The target is a DNA alkylation repair protein from Clostridia. Its site is a mostly helical surface where tryptophans, phenylalanines and a leucine lie among charged and polar side chains.

Target sequence: MLKDSMQRTDLDRIKRLIINKSWWDSVDSLANIIGILCAKYPELVQNHILSWAESENIWLVRISVLFQLKYKENTDRELLKLIILKNTNNKEFFITKAFGWALREYSMTNKEWVKLFLESNTLQSLSVREASKYL

Starting design, a 73-residue minibinder: NNMTAEELLNALERVGKRYTQTEMETGDEEKLARLVAEYRELLEMAMAAEGLTAEQQERLRYYAAMAKDMEFH

No assay stands behind what follows: the structures and outcomes are all computed. The starting design cannot be placed on the target with confidence. Each mutant is made from the best design so far and compared with it.

## Mutant 1: E23V

What happens when E23V puts valine in place of glutamate in the binder's first helix?

Result: Predicted affinity is about the same. The binder has no reliable placement with either residue, so there are no contacts to compare, and Glu23 stays.

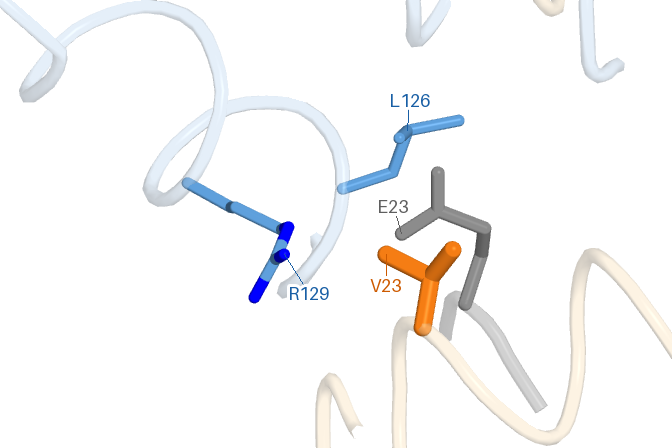
E23V, with the old side chain in gray, the new one in orange, and target Leu126 and Arg129 in blue. In every panel, a dashed line is a polar contact in that particular model; the text counts only contacts that most of the models share.

## Mutant 2: E23M

How does E23M, a longer and more flexible nonpolar replacement at that position, fare?

Result: It comes out about level in the prediction. Where the binder sits remains uncertain, and the starting design is kept.

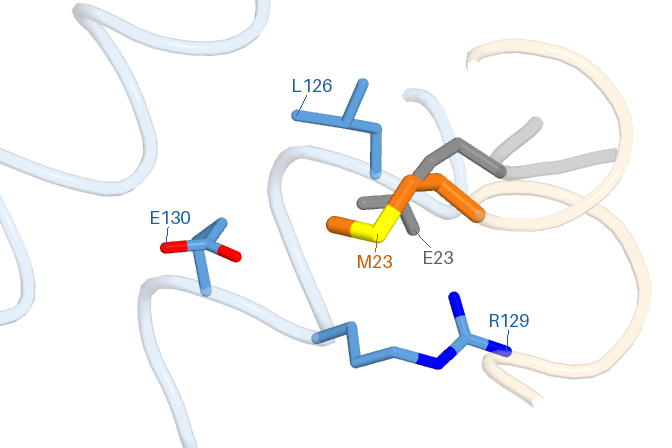
E23M with target Leu126, Arg129 and Glu130.

## Mutant 3: T20V+M24N

What does T20V+M24N do, making one position in the first helix nonpolar and another polar?

Result: Predicted affinity is higher, and both replacements are carried forward. The binder now takes a defined position. Its Val20 rests against target Phe93, while its Asn24 forms hydrogen bonds with target Ser125 and Leu126, including to their backbone. Valine has a methyl where threonine has a hydroxyl, which should suit an aromatic neighbor, and asparagine's amide offers hydrogen bonds that methionine's side chain cannot. Since they arrive together, neither can be credited alone.

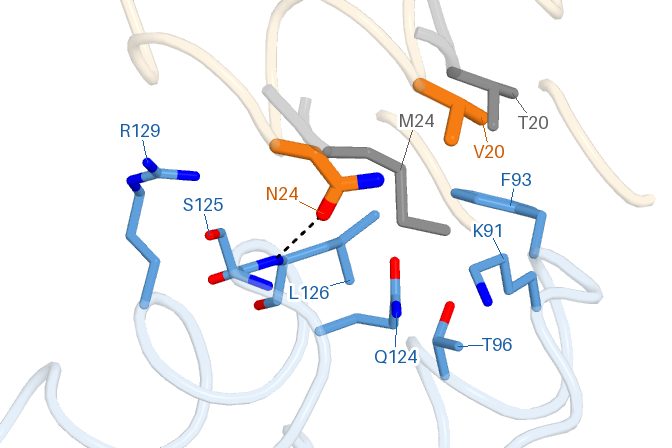
T20V+M24N with target residues including Phe93, Ser125 and Leu126.

## Mutant 4: K68H

Does K68H, lysine to histidine in the binder's third helix, make a difference?

Result: The replacement is computed to be roughly neutral and is not kept. Binder Lys68 only grazes target Asp25, and histidine finds no lasting partner. Binder Tyr62 and Phe72 also lose their packing against target Trp24 and Trp101, respectively, at no evident cost.

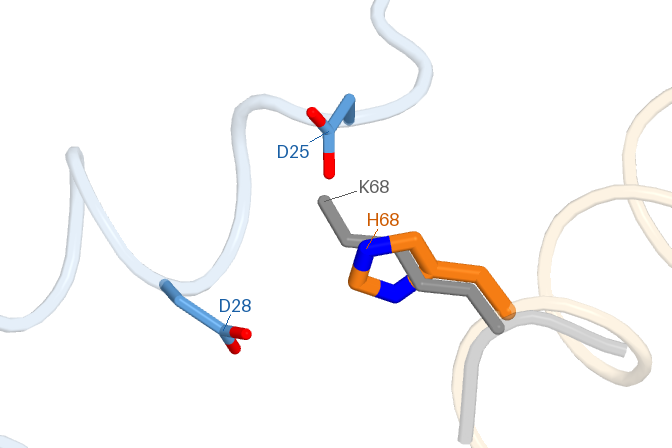
K68H with target Asp25 and Asp28.

## Mutant 5: M66E

What follows when M66E places a glutamate in the third helix?

Result: Predicted affinity is far lower. Binder Met66 lies against target Phe93 and Phe94, and with glutamate the binder can no longer be placed reliably. Burying a charge against two aromatic rings is probably costly, and Met66 is retained.

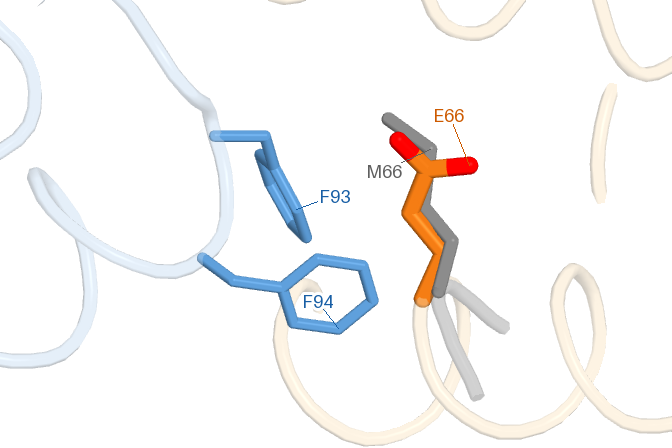
M66E with target Phe93 and Phe94.

## Mutant 6: M70L

How does M70L, one helical turn further along, compare?

Result: It underperforms in silico and is dropped. Binder Met70 lightly touches target Phe93 and Lys97, whereas leucine brushes only Phe93. Binder Tyr62 shifts from target Trp24 to Glu92, and binder Tyr19 and Phe72 lose their packing on target Phe93 and Trp101, respectively. The branched side chain may alter how the binder sits.

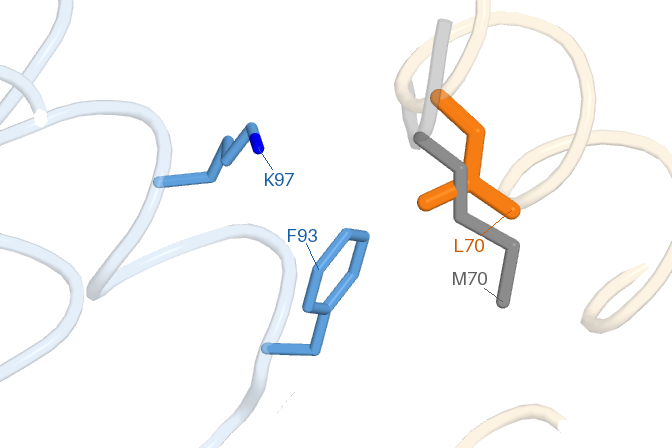
M70L with target Phe93 and Lys97.

## Mutant 7: V20T+E58L

What about V20T+E58L, which restores threonine in the first helix and puts leucine in the third?

Result: The pair comes out behind in the prediction, with no dependable placement, and is not kept. Binder Val20 had packed against target Phe93, and binder Glu58 had lain along target Lys21 in a salt bridge. Threonine is more polar than valine and leucine cannot pair with a charge, so either or both could be responsible.

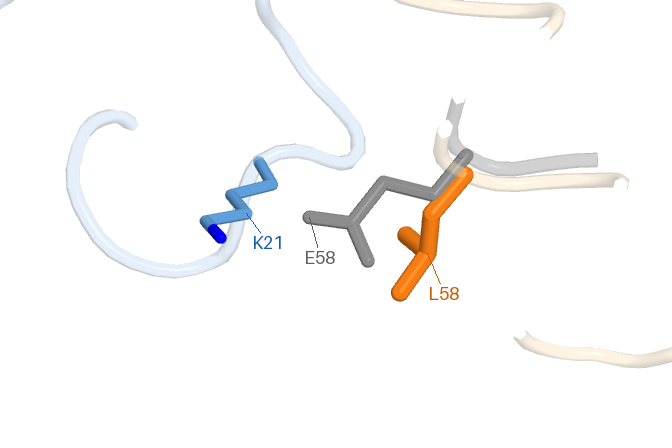
E58L with target Lys21.

## Mutant 8: E23L

What does E23L do in the first helix, with Val20 and Asn24 in place?

Result: Predicted affinity hardly moves, so Glu23 stays. This binder glutamate forms a salt bridge with target Arg129 but sits near the like charge of target Glu130. Leucine keeps the packing on target Leu126 and the backbone hydrogen bond to Arg129, and binder Tyr62 gains contact with target Glu92. Removing an attraction and a repulsion together may roughly cancel out.

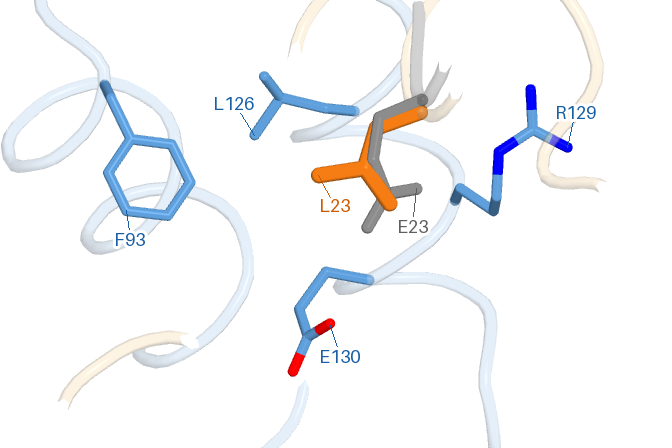
E23L with target Phe93, Leu126, Arg129 and Glu130.

## Mutant 9: G27K+A65E

How does the binder respond to G27K+A65E, a lysine in a loop and a glutamate in the third helix?

Result: The pair is computed to be strongly unfavorable and is discarded. Binder Gly27 had skimmed target Arg129, and binder Ala65 had nestled against target Trp24 and Phe94; the mutant has no trustworthy placement. Lysine may be repelled by the arginine, and glutamate may be too large and polar for the aromatic patch, but the effects cannot be separated.

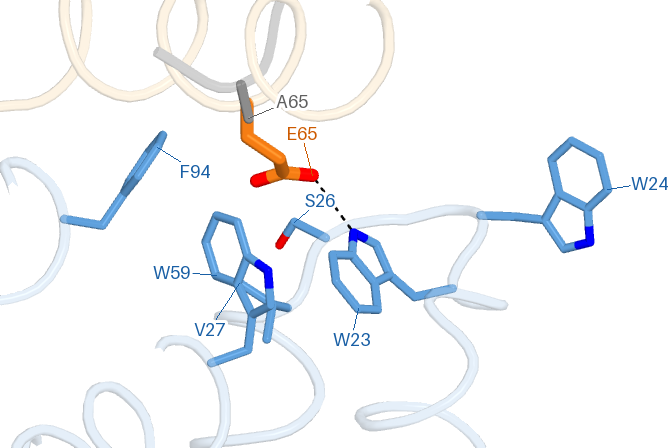
A65E with target residues including Trp23, Trp24, Trp59 and Phe94.

## Mutant 10: E23M

What happens when E23M is tried again, this time on the design carrying T20V+M24N?

Result: It outperforms the best design so far in silico and is carried forward. Binder Met23 keeps the contact with target Leu126 and the backbone hydrogen bond to target Arg129, and trades the salt bridge for packing against that arginine. The like-charge pairing with target Glu130 disappears, as does the packing of binder Tyr19 on target Phe93 and of binder Tyr62 on target Trp24.

Leucine also removes the charge, without benefit, so methionine's longer reach to Arg129 is the likelier explanation. The same replacement is neutral in the starting design, which suggests that it helps only once the helix is seated.

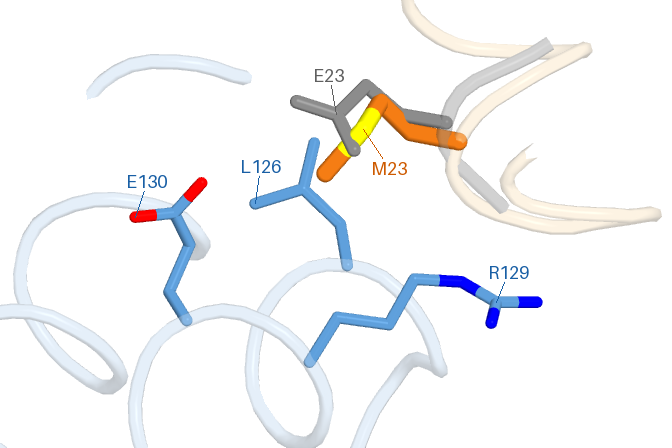
E23M with target Leu126, Arg129 and Glu130.

## Mutant 11: M70Y

What comes of M70Y, which adds an aromatic ring to the third helix?

Result: This mutant falls far behind in the prediction and is set aside. Binder Tyr70 packs against target Phe93, which methionine only brushes, but loses the light touch on target Lys97. Binder Asp69 gains a salt bridge with that lysine. These contacts do not explain so large a drop.

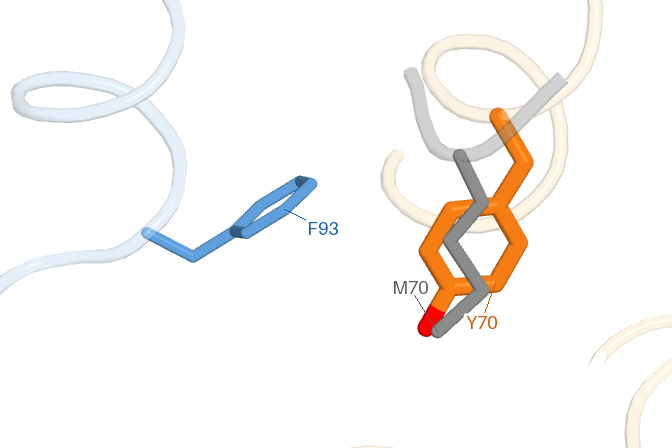
M70Y with target Phe93.

## Mutant 12: M70Q

And M70Q, a polar side chain of about methionine's length?

Result: Predicted affinity is lower, and Met70 stays. Glutamine keeps a faint contact with target Lys97 but none with target Phe93. Binder Asp69 gains a salt bridge to Lys97, and binder His73 a hydrogen bond to target Asp28. Of the residues tried here, only methionine touches both Phe93 and Lys97, which may matter, though such light contacts are weak evidence.

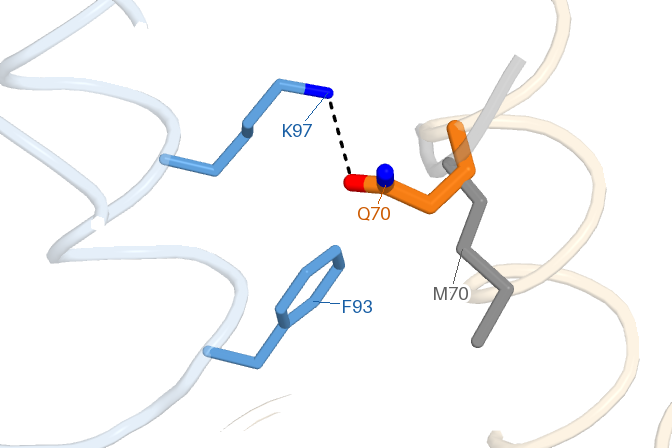
M70Q with target Phe93 and Lys97.

## Mutant 13: H73N

What is the effect of H73N, in the loop at the binder's C-terminus?

Result: It comes out ahead in the prediction and joins the best design so far. Like histidine, binder Asn73 lies against target Trp101 and makes a backbone hydrogen bond to target Arg104. It also forms a hydrogen bond with target Asp28. An amide is a good donor for a carboxylate, and adding this bond while keeping the other contacts plausibly explains the gain.

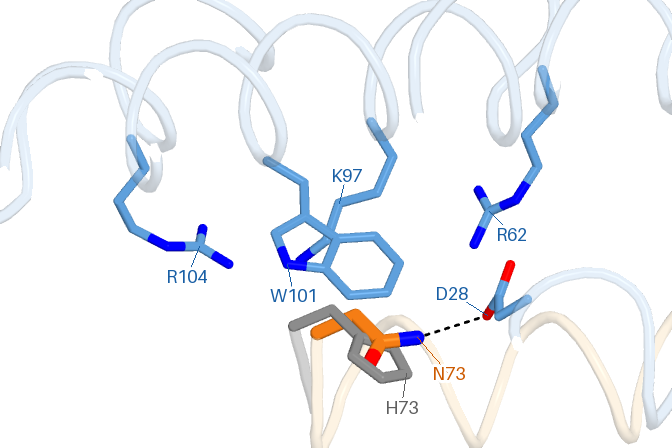
H73N with target residues including Asp28, Trp101 and Arg104.

## Mutant 14: V20W

How does V20W, valine to tryptophan in the first helix, turn out?

Result: It underperforms in silico by a wide margin, and Val20 remains. The binder's valine sits against target Phe93, whereas tryptophan leaves the binder's position unresolved. The double ring is probably too bulky for this spot.

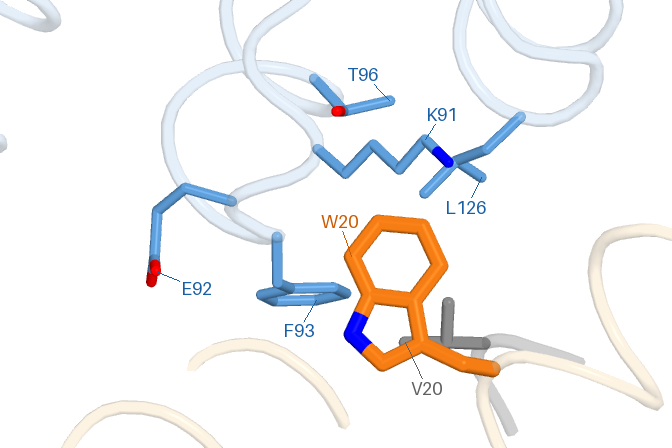
V20W with target residues including Phe93, Thr96 and Leu126.

## Mutant 15: A64L

What does A64L do by enlarging a nonpolar side chain in the third helix?

Result: The replacement is computed to be unfavorable and is not adopted. Neither alanine nor leucine is in steady contact with the target, but binder Asp69 stops packing against target Lys97. The effect may be indirect; the contacts leave its cause unclear.

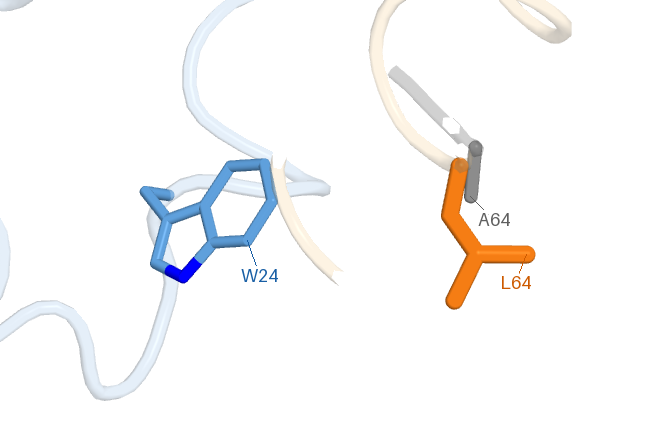
A64L with target Trp24.

## Mutant 16: Q57E

Does Q57E, which adds a negative charge to the third helix, change anything?

Result: Predicted affinity is essentially unchanged, and Gln57 stays. Neither side chain has a consistent partner on the target, which probably explains the indifference.

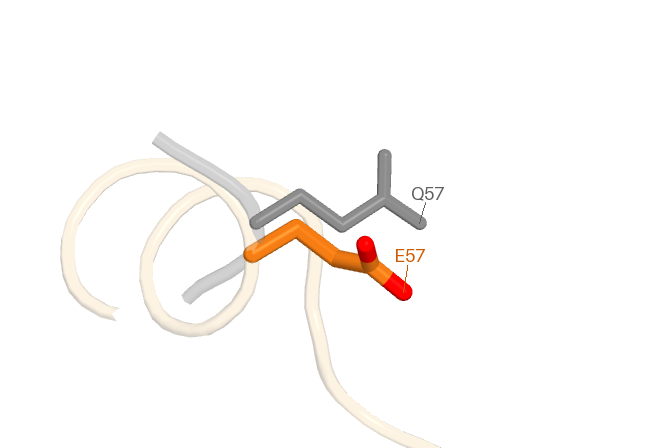
Q57E, with no target residue near enough to be drawn.

## What the target wants

The best design overall carries T20V+E23M+M24N+H73N. Its predicted affinity is far higher than that of the starting design, and its interface is modelled with confidence.

Final sequence: NNMTAEELLNALERVGKRYVQTMNETGDEEKLARLVAEYRELLEMAMAAEGLTAEQQERLRYYAAMAKDMEFN

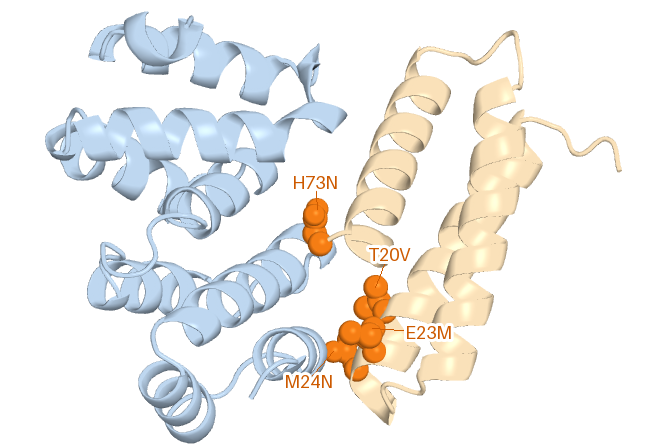
The whole final complex, with the target in pale blue, the binder in pale orange, and side chains that differ from the start as orange spheres.

In the binder's first helix, the predictions favor a compact nonpolar Val20 against target Phe93 and a long, flexible Met23 across target Leu126, Arg129 and Glu130. Binder Asn24, introduced together with Val20, supplies an amide for hydrogen bonding at target Ser125 and Leu126, and binder Thr26 adds a backbone hydrogen bond to Arg129.

In the third helix, they favor nonpolar side chains facing the aromatic patch: a small Ala65 against target Trp24 and Phe94, and Met66 against target Phe93 and Phe94. Around these, binder Glu58 and Asp69 form salt bridges with target Lys21 and Arg62, respectively. Binder Arg61 rests on target Trp24, and binder Tyr62 hydrogen bonds to target Glu92. Methionine is preferred at binder position 70 despite its slight contact, and at the C-terminus the amide-bearing Asn73 links target Asp28, Trp101 and Arg104.

The predictions disfavor a negative charge at binder position 66, great bulk at 20, leucine at 64, and leucine, tyrosine or glutamine at 70. They also go against V20T+E58L and G27K+A65E, each judged only as a pair.